The target is the Mth938-like domain-containing protein: MKFSEILDPKALRIEAYDADHFRISGQVFAHAVLLLPPAEVQPWRSGPASTITGADLEPLFNARPQVILIGTGANHCMPPPSLMAAATERGIGIEWMRTGAACRTYNLLASEGRRVATGLLLEHD

The starting binder is a nanobody, numbered sequentially along its chain: QVQLVESGGGLVQPGGSLRLSCAASGFISALRGMAWFRQAPGKEREGVSWLRLSTGATTYVDSVKDRFTISRHNANNTVYLQMNMLKPEDTAIYYCAASESSVGRFNKEIYDYWGQGTQVTVSS

The predicted pose of the binder on its target:
Amino acid sequence: MKFSEILDPKALRIEAYDADHFRISGQVFAHAVLLLPPAEVQPWRSGPASTITGADLEPLFNARPQVILIGTGANHCMPPPSLMAAATERGIGIEWMRTGAACRTYNLLASEGRRVATGLLLEHD
Amino acid sequence: QVQLVESGGGLVQPGGSLRLSCAASGFISALRGMAWFRQAPGKEREGVSWLRLSTGATTYVDSVKDRFTISRHNANNTVYLQMNMLKPEDTAIYYCAASESSVGRFNKEIYDYWGQGTQVTVSS
């Protein structure tokens, strides 16, 4: 999957993804990733979206973004109410969607200069 | 796994009205935004109207503002586009689109699901 050019060249850009990899700002990652503002990419976690915990979200909360995107892999996953509440308590928007949708949404928000953080599972997870 | 089926297109005279329907089925609980796009012959597909499913907030392209109304009936998972005061320049194939994202409005890239389109023709 390839995406349109991002208008803000200083932001991270998700250039492509498939079942096994992300290409982000010229680098290839073969695992789930965190994209943290302003331009940091880290390894995230293993396992399916149904096993995401509060600890998994801590790096995202600590980045103090306006919005968090959770990319749940190839299948939609219902967000746990406790994790939604944790974001609400911090005044941080959080949205759960399949990884492809999260990648497209991340690129759009980042290109608009929004302070966005995302955790992305690979589609095979 | 969302399917969108448009209906309600047809031939109408200038000044007339049509109501388009978009019936959504499948895993619709993941949807956050729905929109109507249109594509006139020889032109790029452009956004017409957008609806945020969580709040009911709407947006319209300037050329249809005050003439078109997007709405939703939750009981049957259907989104409508009421088109009044139709003009020949409204002639196009109209597409329903849906996204798991609550942003992006008229950015085509964020829409995961598209209907097959329904033809609207406005001519005397």
């Amino acid at each position: 999957m390839k995406f349109s050019e991002i208008l803000d060249p200083k932001a991270l850009r998700i250039e492509a993804y498939d079942a096994d990899h992300f290409r982000i700002s010229g680098q290839v990652f073969a695992h789930a990733v965190l994209l943290l503002p302003p331009a940091e990419v880290q390894p995230w976690r293993s396992g399916p979206a149904s096993t995401i915990t509060g600890a998994d979200l801590e790096p995202l909360f600590n980045a103090r973004p306006q919005v968090i995107l959770i990319g749940t892999g190839a299948n939609h996953c219902m967000p746990p109410p406790s994790l939604m509440a944790a974001a609400t308590e911090r005044g941080i928007g959080i949205e759960w969607m399949r990884t492809g949708a999260a990648c497209r949404t991340y690129n759009l928000l980042a290109s608009e200069g929004r302070r966005v953080a995302t955790g992305l599972l690979l589609e095979h997870d | 796994q969302v399917q969108l089926v448009e209906s309600g297109g047809g031939l109408v005279q200038p000044g007339g009205s049509l109501r388009l329907s978009c019936a959504a089925s499948g895993f619709i609980s993941a949807l956050r935004g729905m929109a109507w796009f249109r594509q006139a012959p020889g032109k790029e597909r452009e956004g017409v109207s957008w609806l945020r499913l969580s709040t009911g907030a709407t947006t319209y392209v300037d050329s249809v503002k005050d003439r078109f109304t997007i709405s939703r009936h939750n009981a049957n998972n259907t989104v409508y586009l009421q088109m009044n005061m139709l003009k020949p320049e409204d002639t196009a194939i109209y597409y329903c689109a849906a996204s798991e994202s609550s942003v992006g409005r008229f950015n085509k890239e964020i829409y995961d699901y598209w209907g097959q389109g329904t033809q609207v023709t406005v001519s005397s």

Every structure and outcome here is a computed prediction, and none has been tested by experiment.

Where does swapping the binder's Val103 to Tyr belong: stronger binder, weaker binder, or no change? Far stronger, by prediction. In the CDR3 loop, valine touches only the target's Leu109, while tyrosine also reaches its Val67, Glu95 and Thr105, probably filling space that valine leaves empty. The binder's Arg32 also gains contact with target Glu95 and Trp96, and its Glu100 with target His76. This design becomes the baseline.

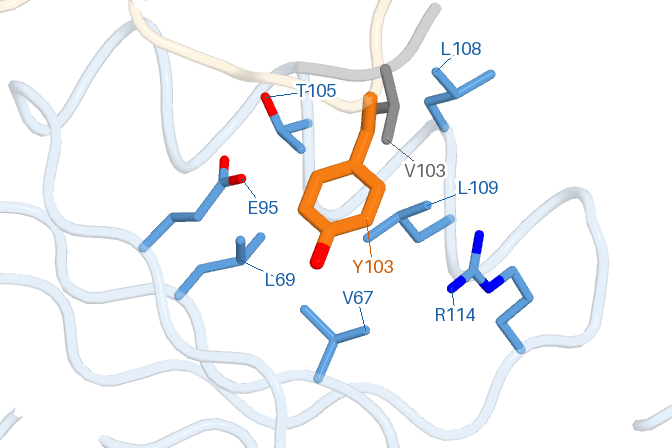
Val103 to Tyr, with the old side chain gray, the new one orange, and target residues including Val67, Glu95 and Leu109 blue. The close-ups each come from a single predicted structure, whose polar contacts are dashed; a bond that most other predictions lack is treated as absent in the text.

Does binding rise after Phe27 to Leu, Arg32 to Tyr, Ser101 to Gln and Tyr113 to Phe in the binder? No, it is predicted to fall sharply. The original residues touch the target at His76, Glu95 through Arg98, and Thr105. The variant cannot be placed reliably on the target, so no single swap can be blamed. The baseline stays.

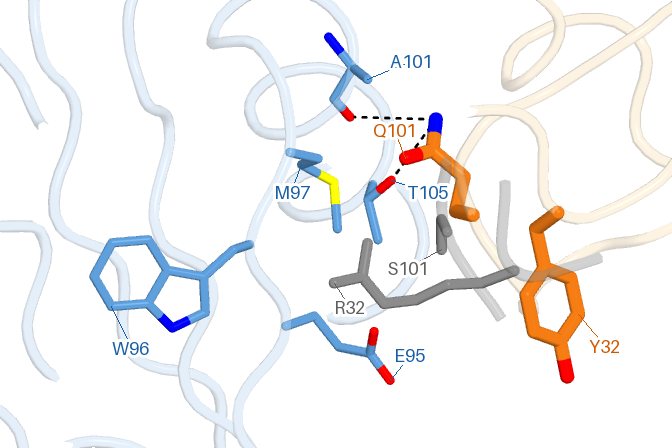
Ser101 to Gln and Arg32 to Tyr, with target Glu95, Trp96, Met97 and Thr105.

Is there any binding penalty from the binder's Arg32 to Leu? Essentially none is predicted, and no bonus either. Leucine in this CDR1 position still rests against target Glu95 but loses the hydrogen bond to the target's Trp96 backbone, while binder Asp112 gains a salt bridge to target Arg98. The lost bond may be dispensable, or compensated. The baseline keeps arginine.

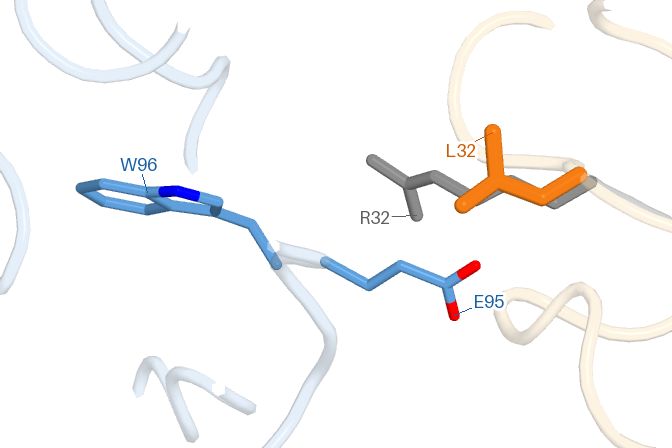
Arg32 to Leu, with target Glu95 and Trp96.

Stronger, weaker or unchanged: how would you sort the binder's Asp112 to Met? Weaker, in the prediction, so the swap is dropped. Aspartate forms a salt bridge with target Arg104, whereas methionine merely lies against that residue and target Ala101. Nonpolar contact seems a poor substitute for paired charges.

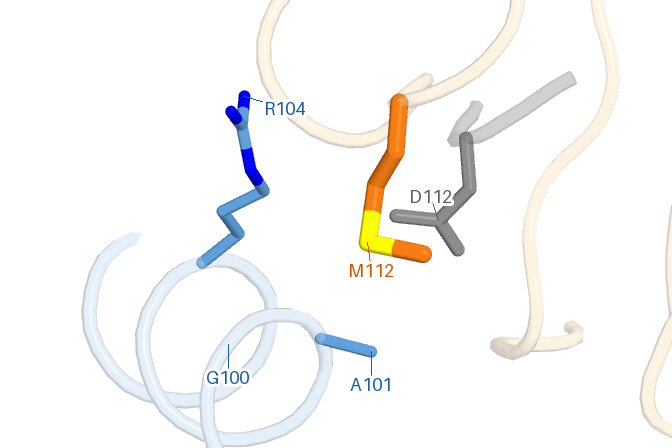
Asp112 to Met, with target Gly100, Ala101 and Arg104.

Would you expect binding to rise after the binder's Tyr103 to Leu? No, predicted binding falls steeply, and tyrosine stays. Leucine retains the target's Glu95, Thr105 and Leu109 but misses its Val67, which suggests that reach matters. The binder's Arg32 also loses its contacts, and its Ile110 lets go of target Arg104.

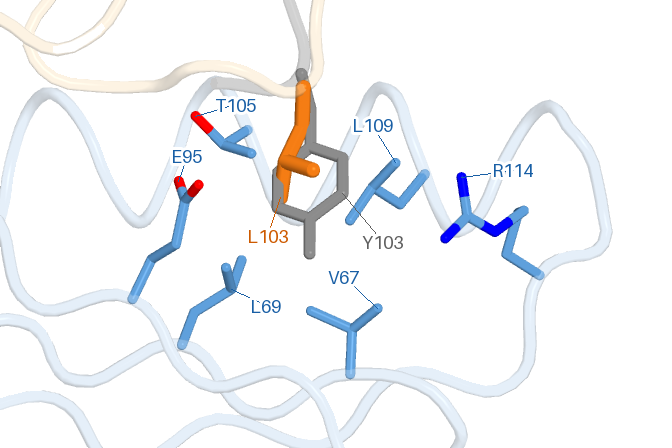
Tyr103 to Leu, with target Val67, Glu95, Thr105 and Leu109.

Any penalty from a step combining Ala30 to Ile, Ser99 to Ala, Tyr103 to Leu and Asn107 to Ala in the binder? Yes, a predicted penalty, so none is kept. Binder positions 30 and 107 still touch target His76 and Leu108 respectively, and position 99 has no stable partner either way. Leu103 again misses target Val67, making it the likely culprit, though the contacts do not show why this loss is smaller.

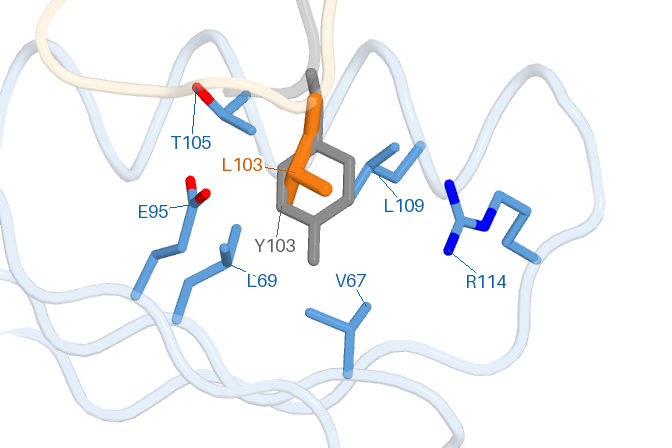
Tyr103 to Leu within the combined step, with target Val67, Glu95 and Leu109.

Does the binder's Ile110 to Gln make it stronger, weaker or no different? Weaker, as modelled, and isoleucine remains. It lies along the target helix at Arg104, Thr105 and Leu108. Glutamine adds hydrogen bonding to that helix but no longer packs against its Thr105, and binder Arg32 loses its contacts. The new bonding may not repay the cost of taking an amide out of water.

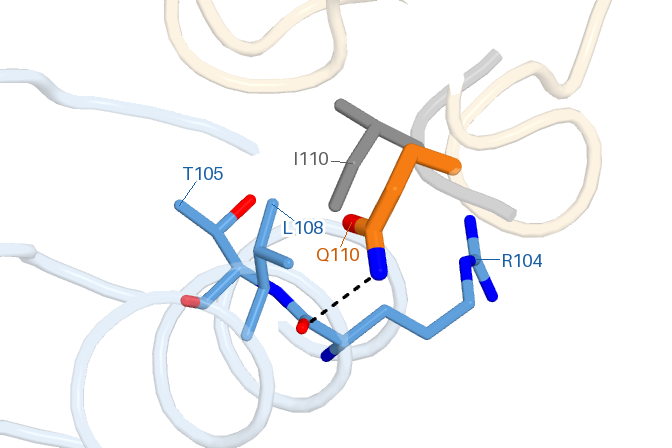
Ile110 to Gln, with target Arg104, Thr105 and Leu108.

Does binding go up with the binder's Tyr113 to Phe? Yes, it is predicted to rise, and Phe113 joins the baseline. Removing the hydroxyl removes a hydrogen bond to target Arg98, which the ring now only grazes. Binder Asp112 gains a salbridge-forming partner in that arginine. This may help, although the same pairing appeared with Arg32 to Leu without a net gain.

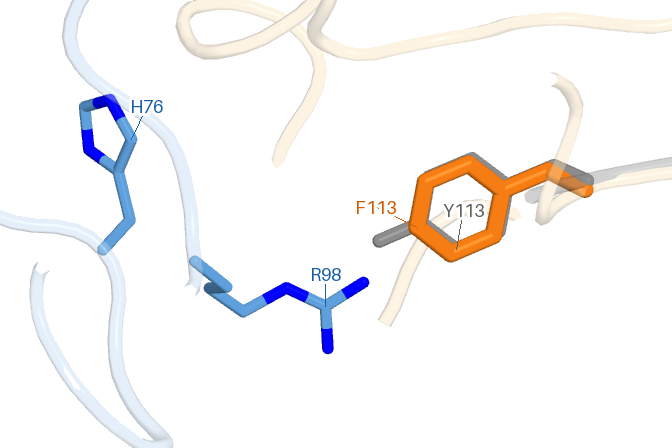
Tyr113 to Phe, with target His76 and Arg98.

On this baseline, does the binder's Tyr103 to Leu carry a penalty? Yes, a large computed one, and the swap is rejected. Contact with target Val67 disappears again, and binder Ser101 shifts from target Thr105 to Glu95. The repetition supports the idea that leucine is too small for this patch.

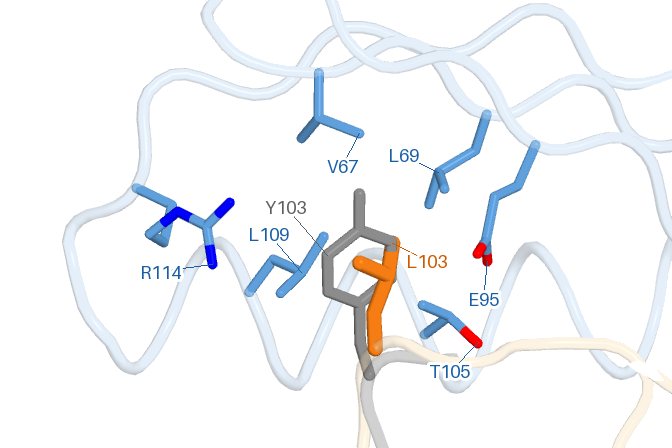
Tyr103 to Leu, with target Val67, Glu95, Thr105 and Arg114.

How would you sort the binder's Phe27 to Leu, Ala30 to Ser, Ser102 to Gly and Tyr103 to Phe together: stronger, weaker or unchanged? Far weaker, by prediction, so the baseline holds. Leu27 loses steady contact with target His76, while Ser30 keeps it. Gly102 retains the backbone hydrogen bond to target Glu95 but lacks serine's side-chain bond. Phe103 touches the same residues as tyrosine. The losses at 27 and 102 are plausible causes, but neither is isolated.

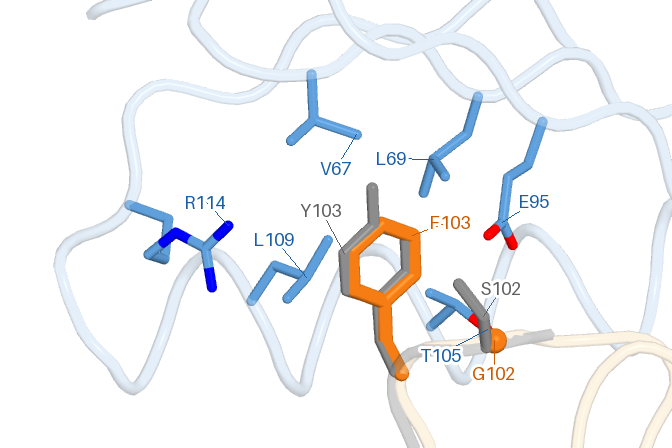
Tyr103 to Phe and Ser102 to Gly, with target Val67, Glu95 and Leu109.

Will binding rise after the binder's Asp112 to Tyr? No, it is expected to fall a long way, and aspartate stays. The acid now bridges the target's Arg98 and Arg104, whereas tyrosine only leans on Arg104. A neutral ring apparently cannot replace a negative charge between these arginines.

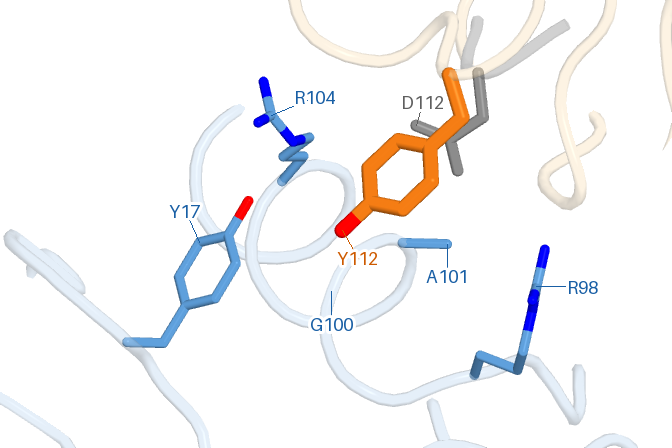
Asp112 to Tyr, with target Arg98, Ala101 and Arg104.

Is there a cost to the binder's Asp112 to Phe? Yes, predicted binding suffers, and the baseline is unchanged. Phenylalanine settles against the target's Gly100, Ala101 and Arg104 but forfeits the salt bridges. That broader packing may explain why it fares less badly than tyrosine.

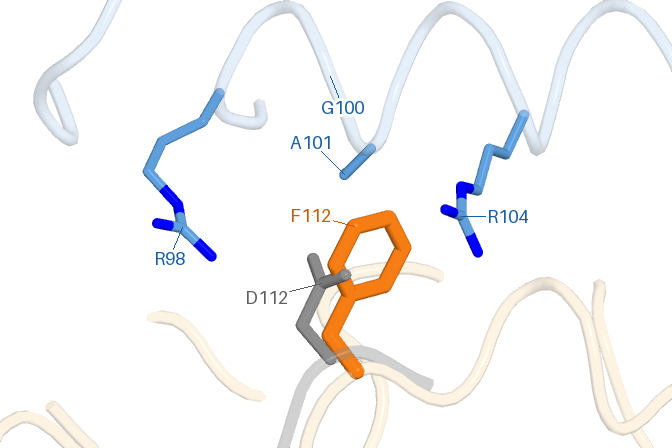
Asp112 to Phe, with target Arg98, Gly100, Ala101 and Arg104.

Which bin takes the binder's Ser102 to Lys: stronger, weaker or no change? Much weaker, as computed, so serine is kept. Lysine makes a salt bridge with target Glu95, but the hydrogen bonds from serine's backbone and side chain to that glutamate vanish. A close fit seems to matter more here than opposite charge.

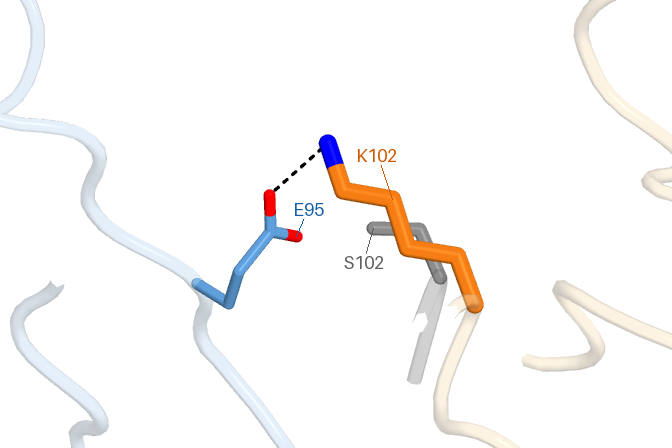
Ser102 to Lys, with target Glu95.

Does binding rise after Ala30 to Met, Arg32 to Leu, Thr55 to Asp and Lys108 to Leu in the binder? Yes, predicted binding rises, and all four enter the baseline. Met30 keeps alanine's contact with target His76 and extends to target Arg98. Leu32 still touches target Glu95, while binder positions 55 and 108 have no lasting contact before or after. Since Arg32 to Leu was about neutral earlier, methionine's reach is a tempting explanation, but the gain belongs to the group.

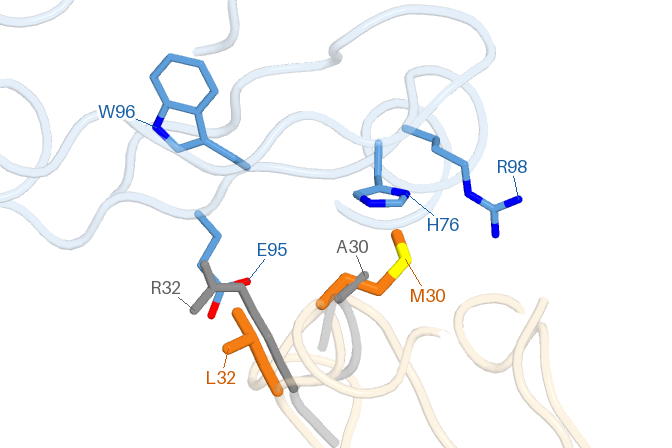
Ala30 to Met and Arg32 to Leu, with target His76, Glu95, Trp96 and Arg98.

Any penalty from the binder's Leu32 to His, Gly104 to Arg, Ile110 to Leu and Asp112 to Arg? Yes, a heavy predicted one, and all are discarded. No dependable complex emerges, so the new contacts are unknown. Binder Asp112 had paired with target Arg98 and Arg104, and reversing its charge could cause repulsion, though the other swaps may contribute.

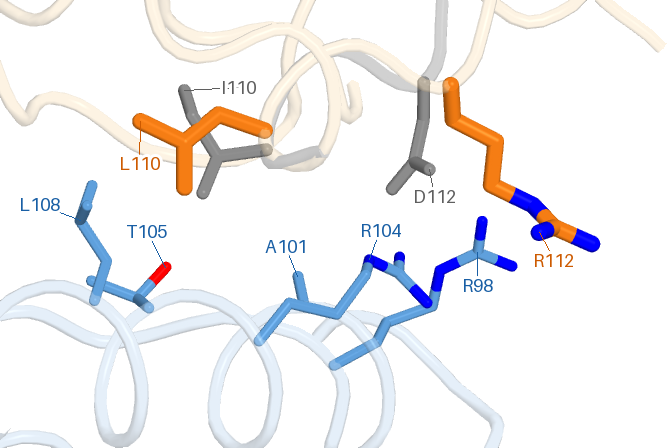
Asp112 to Arg and Ile110 to Leu, with target Arg98, Arg104 and Leu108.

Is the binder stronger, weaker or unchanged with Leu32 to His, Ser101 to Arg, Ser102 to Lys and Tyr103 to Phe? Far weaker, by prediction, and the baseline stands. All four original residues touch target Glu95, the serines through hydrogen bonds. Long side chains may crowd that spot, and Lys102 was already harmful alone, but the variant's placement is too uncertain to tell.

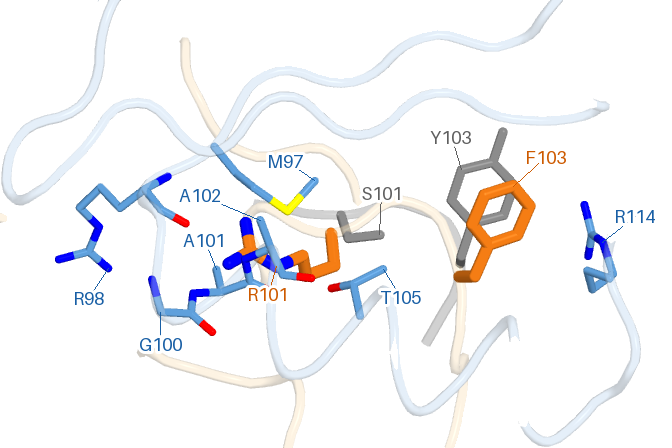
Tyr103 to Phe and Ser101 to Arg, laid onto the earlier design's pose, with target Met97, Thr105 and Arg114.

The best design therefore carries Ala30 to Met, Arg32 to Leu, Thr55 to Asp, Val103 to Tyr, Lys108 to Leu and Tyr113 to Phe. It is predicted to bind far better than the start, with a confidently modelled interface.

Its sequence is: QVQLVESGGGLVQPGGSLRLSCAASGFISMLLGMAWFRQAPGKEREGVSWLRLSDGATTYVDSVKDRFTISRHNANNTVYLQMNMLKPEDTAIYYCAASESSYGRFNLEIYDFWGQGTQVTVSS

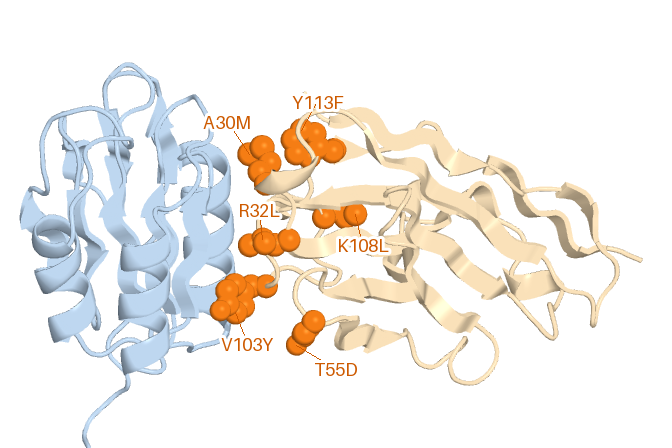
The whole final complex, with the target pale blue, the binder pale orange, and side chains that differ from the start as orange spheres.

So what does this target want from a binder? The predictions favor an interface carried mainly by CDR3. They favor tyrosine at 103, large enough to span the target's Val67, Glu95 and Leu109; a small hydrogen-bonding serine at 102 for target Glu95; and aspartate at 112 between target Arg98 and Arg104. Binder Glu100 also pairs with that Arg98, though no step varies it. Nonpolar side chains are preferred nearby, with isoleucine over glutamine at 110 and phenylalanine over tyrosine at 113. In CDR1, Phe27 and Met30 cover target His76, but their support comes only from combined steps.

The predictions disfavor shrinking binder position 103 to leucine, trading the charge at 112 for bulk, and putting lysine at 102. On this surface, a new contact has to be weighed against the ones it displaces.